The target is an HTH psq-type domain-containing protein from Stappiaceae.

Target sequence: MSPPSAPFAPPAHIAPYVEVLGEALAIRFFLAFGGSELYLPRRPDRSMVVELTGPDKAAMLAEHLGPGIVRVPIPKPWLAAVLEREGKSKAAIARLLHVDQTTVRRWAARARDRTQLSLFDT

Starting nanobody, numbered sequentially along its chain: EVQLVESGGGLVQPGGSLTLSCAASGFTVDDNIMAWYRQAPGKKRELVAAILLDLPPQYMDSVKGRFTISRDNAKNSVYLQMNSLRAEDTAVYYCARIEPFGGGYISWGQGTLVTVSS

The predicted pose of the binder on its target:
């Protein structure tokens, strides 16, 4: 049985965002809003979130996460893994994520170790 | 200094095609979320298309299959190819940069007018 899309399943705390937005839009969402507190309106309006996601996706986020204020995660290790899968160099990833390349290399090494050991089959 | 300069707008007949261009300076388009927005007279501004790296581009539903966003990193430019234009595509089109980790901050160009009229 093939996993859908990637070996880089999102961590549990960001999975609802990816489920609602899809992977590509979720990446854009985290890049735009990561680390911010956002109001997720029950009814879509002209907020900055709606400008990026459209009203339907914004409403779905509010439904899944609860309407009101949420603190948007900053899932840089996951972002780095997905971007590297898409062929971006560690240098480009470091620039986009505002981290140094040593950090990106450490994330890649941890991901390889987990995959090689298959320790997370639970 | 961040600058976004749109060009390529004009008058075109329904069913026609037009290519919008956005020349960027002060940042690298490859390192940013780049987008086209449009605002028709009396309407609210809306996202038309967005591009990030080699990920699948995002499009509003009414333009899917007709519009294509693309990027040329060597020219630090973004494009919007608009085909099968309709009267409802008439709007001012804005190139935009969505700043990474900027809390939703968007840098806007001056806009280029597209008029679709018979």
């Amino acid at each position: 049985m093939s996993p859908p899309s990637a070996p880089f399943a999102p961590p549990a705390h960001i999975a609802p965002y990816v489920e609602v937005l899809g992977e590509a839009l979720a990446i854009r969402f985290f890049l735009a809003f990561g680390g911010s507190e956002l109001y997720l309106p029950r009814r879509p309006d002209r907020s900055m979130v709606v400008e990026l996601t459209g009203p339907d996706k914004a409403a779905m986020l509010a439904e899944h996460l609860g309407p009101g204020i949420v603190r948007v995660p900053i899932p840089k290790p996951w972002l780095a893994a997905v971007l590297e899968r898409e062929g971006k160099s560690k240098a480009a990833i470091a620039r986009l994520l505002h981290v140094d390349q040593t950090t990106v290399r450490r994330w890649a090494a941890r991901a390889r170790d987990r995959t090689q050991l298959s320790l997370f089959d639970t | 200094e961040v600058q976004l300069v749109e060009s390529g707008g004009g008058l075109v007949q329904p069913g026609g095609s037009l290519t919008l261009s956005c020349a960027a300076s002060g940042f690298t388009v490859d390192d940013n979320i780049m987008a086209w927005y449009r605002q028709a007279p009396g309407k609210k501004r809306e996202l038309v298309a967005a591009i990030l790296l080699d990920l699948p581009p995002q499009y509003m539903d009414s333009v899917k299959g007709r519009f294509t966003i693309s990027r040329d990193n060597a020219k630090n430019s973004v494009y919007l190819q608009m085909n099968s234009l309709r009267a409802e595509d008439t709007a001012v089109y804005y190139c935009a940069r969505i700043e990474p980790f900027g809390g939703g901050y968007i840098s806007w160009g001056q806009g280029t007018l597209v008029t679709v009229s018979s």

Nothing here is measured; all structures and outcomes are computed predictions.

## Round 1

The binder's Pro56, in CDR2, hydrogen-bonds through its backbone to target Arg28. Can I make Pro56→Gln without losing binding?

Yes, predicted binding holds steady. Glutamine keeps that bond, presumably because it needs no particular side chain. The starting design remains the parent sequence, on which edits are made.

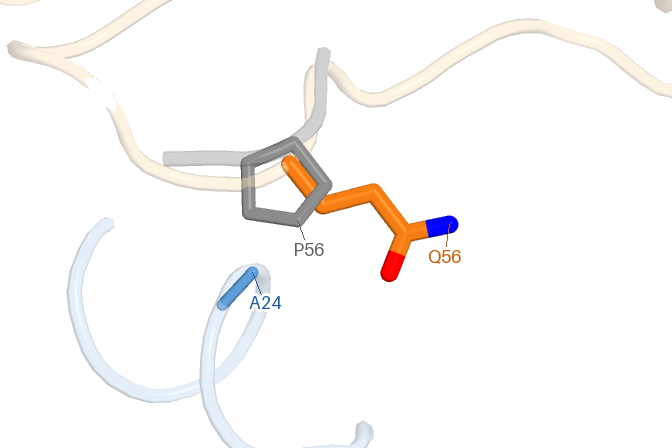
Pro56→Gln near target Ala24, with the old side chain gray, the new one orange and target residues blue. Only one of the repeated predictions is pictured each time, with dashes for its possible hydrogen bonds; only those that persist from model to model count as bonds in the text.

## Round 2

Gln58 in CDR2 only grazes target Leu25 and Arg28. Could Gln58→Asp cost the binder some grip?

No, the predicted grip tightens. Aspartate rests against Arg28 and forms a salt bridge with it, so pairing opposite charges probably explains the gain. Asp58 joins the parent sequence.

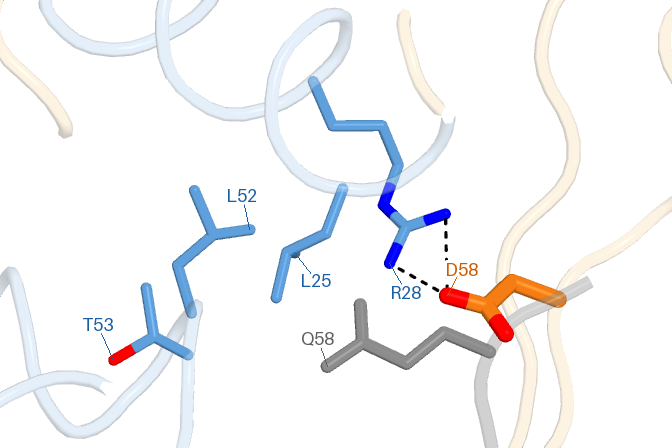
Gln58→Asp with target Leu25 and Arg28.

## Round 3

Phe101 in CDR3 nestles among target Leu31, Gly34, Ile74, Lys76, Leu97 and His98. Is Phe101→Gly likely to hurt the interaction?

Yes, it is predicted to hurt. A backbone hydrogen bond to Leu31 survives, but the ring's packing vanishes, probably leaving nonpolar surface uncovered. Phe101 stays.

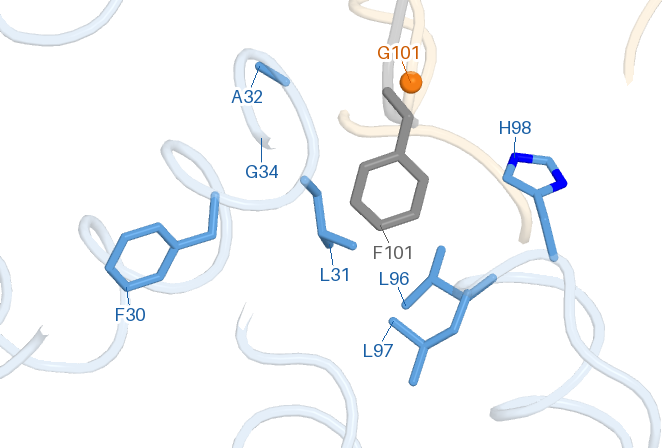
Phe101→Gly with target Leu31, Gly34, Leu97 and His98.

## Round 4

Asp54 in CDR2 forms a salt bridge with target Lys88. Does Asp54→Ile make a weaker binder?

Yes, a much weaker one in the prediction. Isoleucine lies against target Glu86 and Gly87 instead, which apparently cannot replace the charge pair. The edit is dropped.

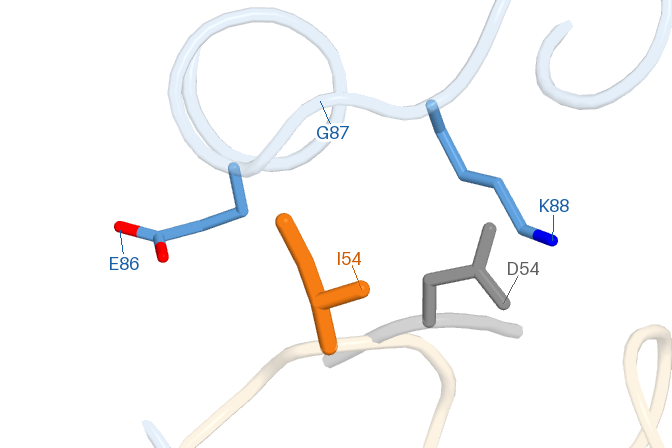
Asp54→Ile with target Glu86, Gly87 and Lys88.

## Round 5

Tyr105 in CDR3 just brushes target Met48. Relative to the parent sequence, is the Tyr105→Arg variant tighter or looser?

Neither; predicted affinity is about the same. Arginine finds no lasting partner, and the tyrosine probably contributes little to begin with. The parent sequence is unchanged.

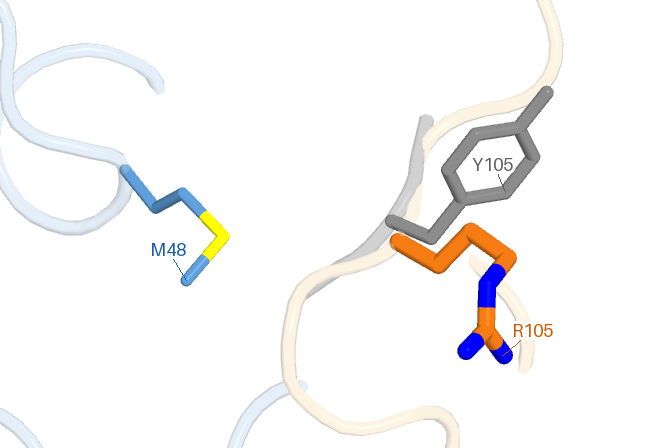
Tyr105→Arg with target Met48.

## Round 6

Asp30 in CDR1 forms a salt bridge with target Arg95. Does Asp30→Thr make the binder stickier?

No, it is modelled as less sticky. Neutral threonine makes no stable contact, suggesting that negative charge near Arg95 helps. Asp30 is retained.

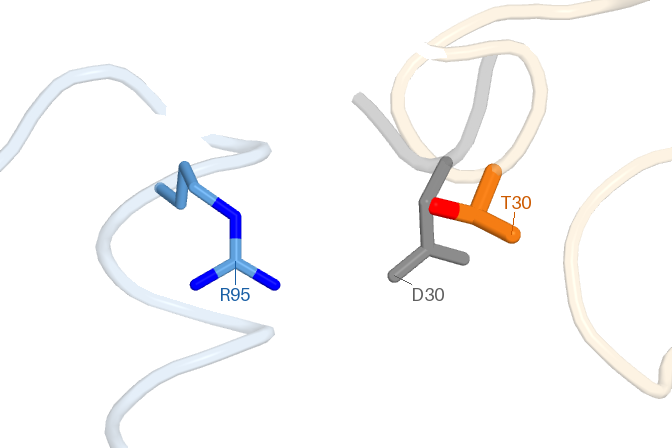
Asp30→Thr with target Arg95.

## Round 7

Gly103 and Gly104 in CDR3 both make backbone hydrogen bonds to target Ala32. Can I introduce Gly103→Asn + Gly104→Ile without losing binding?

No, binding is expected to drop. Asn103 skims target Ser36 and Ile104 meets target Phe33, Ser36, Leu38 and Met48, but the backbone bonds disappear. The loop may need glycine's flexibility, though neither edit can be blamed alone. Both are discarded.

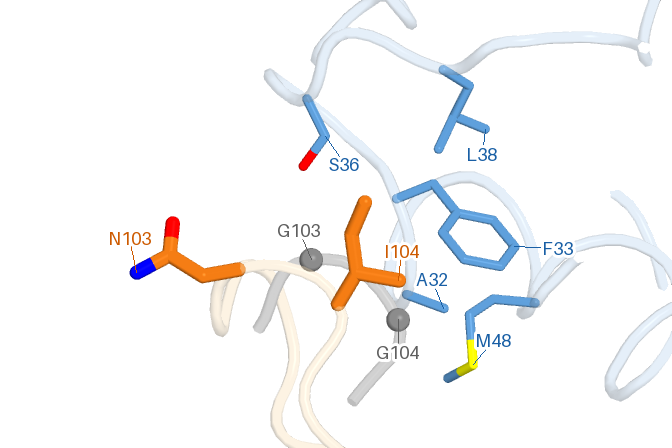
Gly103→Asn + Gly104→Ile with target Ala32, Phe33, Ser36, Leu38 and Met48.

## Round 8

Pro57 in CDR2 has no lasting contact with the target. Could Pro57→Leu loosen the binder's grip?

No, the computed grip tightens. Leucine reaches target Arg28, and the binder's Leu53 gains contact with target Ala92. Added packing or a less constrained backbone could be responsible. Leu57 enters the parent sequence.

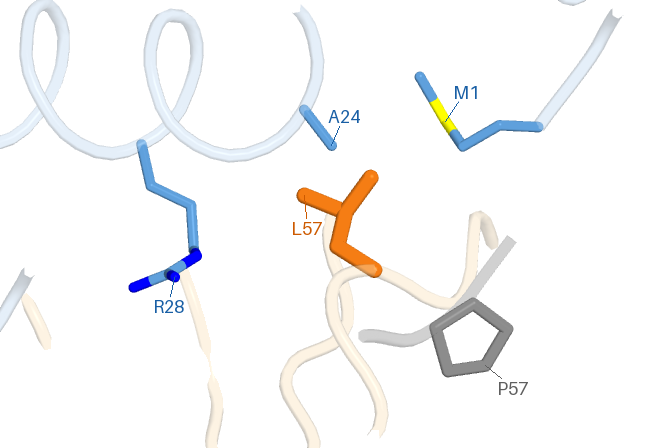
Pro57→Leu with target Ala24 and Arg28.

## Round 9

Met34 in CDR1 does not engage the target, while Ile98 in CDR3 sits against target Ala32. Could you tell me whether Met34→Leu + Ile98→Phe is likely to hurt the interaction?

Yes, the predicted harm is large. Leu34 stays uninvolved, while Phe98 touches target Ala32 and Leu52. The bulky ring may disturb its surroundings, but this pair cannot separate the two effects. Neither edit is kept.

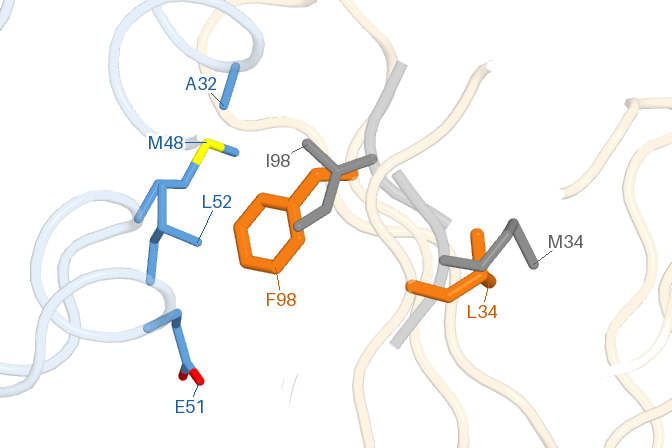
Met34→Leu + Ile98→Phe with target Ala32 and Leu52.

## Round 10

The binder's Ile98 rests on target Ala32, and its Tyr105 grazes target Met48. Does Ile98→Phe + Tyr105→Lys weaken binding?

Yes, predicted binding is far weaker. Phe98 trades Ala32 for target Leu52, while Lys105 only brushes Met48. Suspicion falls on Phe98, which is shared with the previous round. The parent sequence stands.

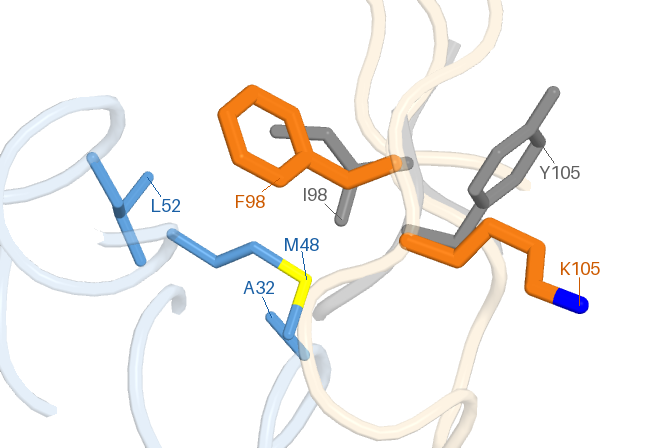
Ile98→Phe + Tyr105→Lys with target Ala32, Met48 and Leu52.

## Round 11

Relative to the parent sequence, where Ile98 contacts target Ala32, is Ile98→Phe alone tighter or looser?

Much looser, by prediction. The ring again meets target Leu52, and the binder's Ile33 loses target Leu31. This edit suffices for a large loss, probably because an aromatic ring fits poorly in isoleucine's space. Ile98 stays.

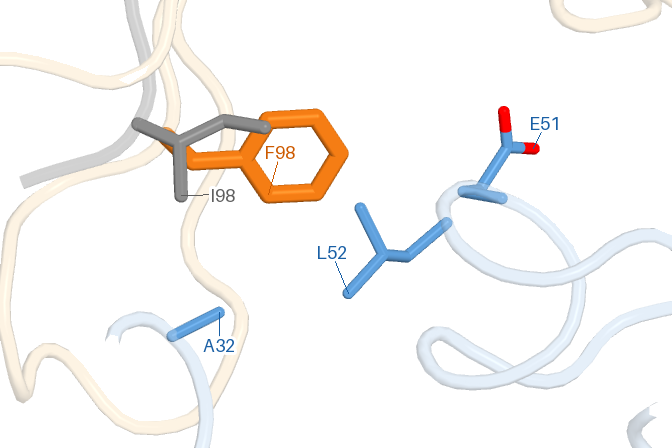
Ile98→Phe with target Ala32, Glu51 and Leu52.

## Round 12

Val29 in CDR1 makes no consistent target contact. Does Val29→Phe make the binder stickier?

No, it is predicted to be far less sticky. Phe29 finds no partner either, and neighbouring Asp30 and Asp31 lose their salt bridges to target Arg95. The extra bulk may reshape the loop. Val29 remains.

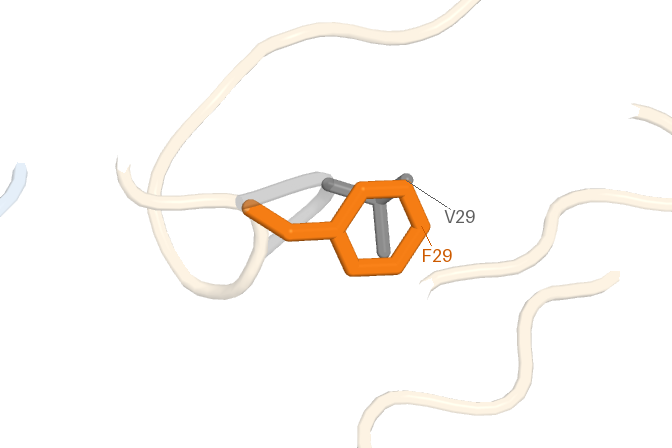
Val29→Phe, with no target residue near enough to draw.

## Round 13

Ile33 in CDR1 lies against target Arg28 and Leu31. Can I order Ile33→Tyr without worrying about binding?

No, predicted binding falls sharply. Tyrosine keeps touching Arg28 and adds a hydrogen bond to it, but gives up Leu31. The nonpolar fit seems to matter more than the new bond, and Ile33 is kept.

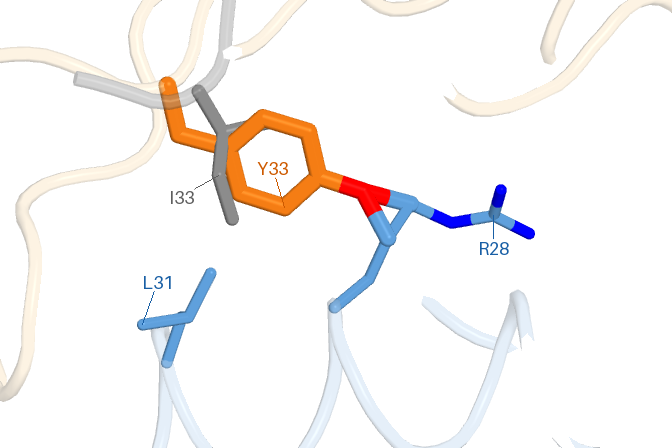
Ile33→Tyr with target Arg28 and Leu31.

## Round 14

The binder's Leu52, in CDR2, contacts target Leu31 and Leu96, while its Tyr105 skims target Met48. Could Leu52→Ile + Tyr105→Lys cost some grip?

No, the modelled grip tightens. Both positions keep their partners, while the binder's Leu57 shifts from target Arg28 to Ala24 and its Asp30 loses the bridge to target Arg95. These contacts do not clearly explain the gain, and neither edit earns sole credit. Both join the parent sequence.

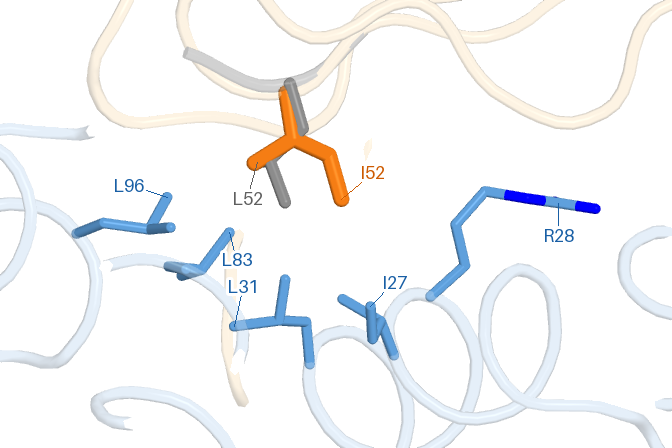
Leu52→Ile with target Leu31, Leu83 and Leu96.

## Round 15

The binder's Asp58 pairs with target Arg28. Would Asp58→Glu be likely to hurt the interaction?

No, the predicted interaction stays about the same. Glutamate reaches target Ala24 and Leu25 and preserves the salt bridge, suggesting that charge matters more than length here. The parent sequence keeps Asp58.

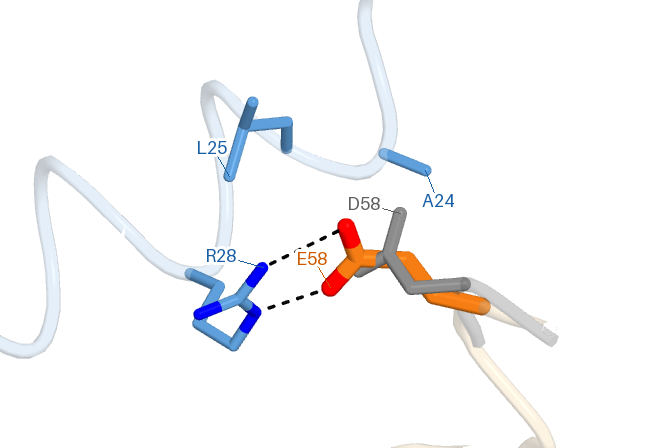
Asp58→Glu with target Ala24, Leu25 and Arg28.

## Round 16

The binder's Leu57 now leans on target Ala24. Does Leu57→Met make a weaker binder?

No, computed binding is essentially unchanged. Methionine also covers Ala24, so a similarly sized nonpolar side chain appears to serve equally well. Leu57 stays.

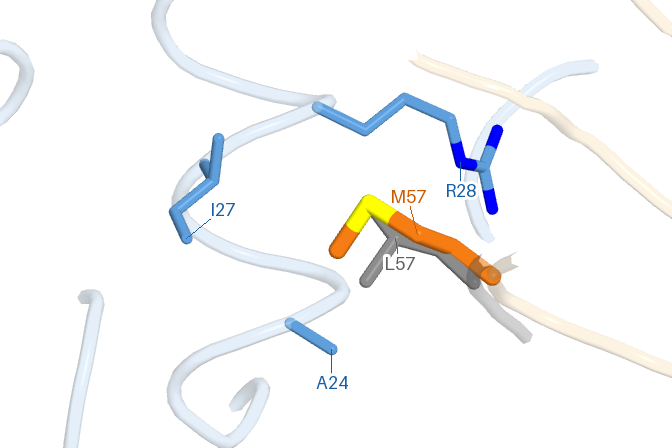
Leu57→Met with target Ala24, Ile27 and Arg28.

## Round 17

The binder's Ile52 touches target Leu31 and Leu96. Is Ile52→Met tighter or looser than the parent sequence?

Far looser in the prediction. Methionine keeps those partners and adds target Leu83, but the binder's Asp54 loses its bridge to target Lys88, and its Leu57 leaves target Ala24. The longer side chain may push CDR2 out of position. The edit is dropped.

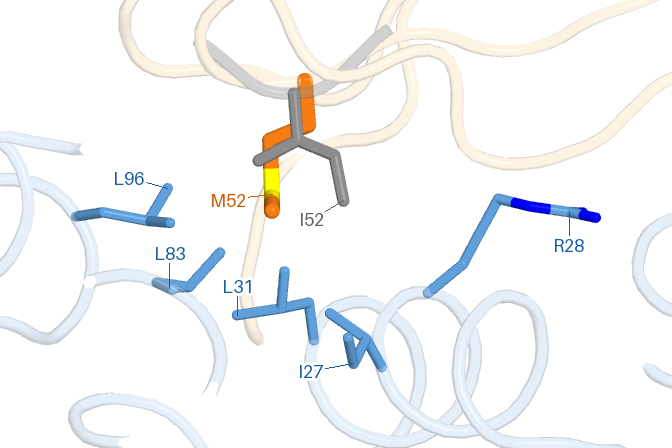
Ile52→Met with target Leu31, Leu83 and Leu96.

## Round 18

Leu55 in CDR2 rests against target Glu86. Does Leu55→Thr make the binder stickier?

No, it is expected to be less sticky. Threonine hydrogen-bonds to target Lys88 instead, which apparently does not repay the lost packing. Leu55 is retained.

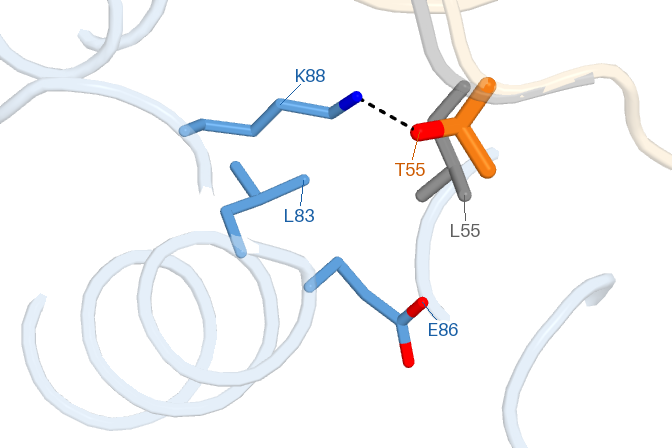
Leu55→Thr with target Leu83, Glu86 and Lys88.

## Round 19

The binder's Leu57 contacts target Ala24. Can I make Leu57→Pro, restoring the starting residue, without losing binding?

No, predicted binding drops steeply. Proline holds no contact, and the binder's Leu53 loses target Ala92. This mirrors round 8 and again suggests a role for side-chain reach or backbone freedom. Leu57 stays.

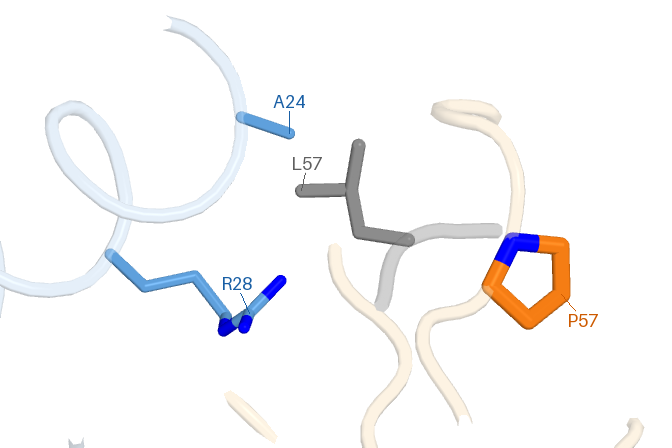
Leu57→Pro with target Ala24 and Arg28.

## The resulting design

The best design carries Leu52→Ile + Pro57→Leu + Gln58→Asp + Tyr105→Lys. It is predicted to bind far better than the start, with a confidently modelled interface.

Final sequence: EVQLVESGGGLVQPGGSLTLSCAASGFTVDDNIMAWYRQAPGKKRELVAAIILDLPLDYMDSVKGRFTISRDNAKNSVYLQMNSLRAEDTAVYYCARIEPFGGGKISWGQGTLVTVSS

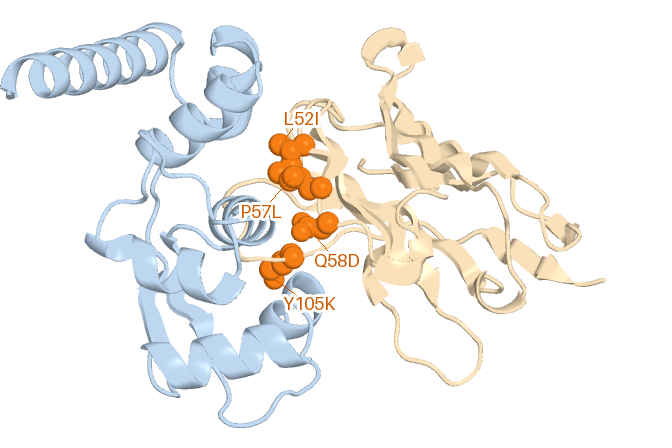
The final complex, with the target pale blue, the binder pale orange and side chains that differ from the start as orange spheres.

## What this target wants

The predictions favor acidic binder residues facing the target's positive charges: Asp or Glu at 58 for Arg28, Asp54 for Lys88, and Asp31 for Arg95. Asp30 is also preferred to threonine, although its salt bridge comes and goes and is absent from the final model.

They also favor closely fitting nonpolar side chains. The binder's Ile33, Ile52 and Phe101 gather around target Leu31, its Ile98 covers target Ala32, and its Leu55 meets target Glu86. Leu or Met at 57 reaches target Ala24. Glycines at 103 and 104 appear to let the CDR3 backbone bond to Ala32, whereas position 105 seems tolerant.

The predictions argue against bulky aromatics at binder positions 29, 33 and 98, methionine at 52, proline at 57, and removing the ring at 101. In these models, a new hydrogen bond or extra packing often fails to pay when it displaces an existing salt bridge, backbone bond or snug nonpolar fit.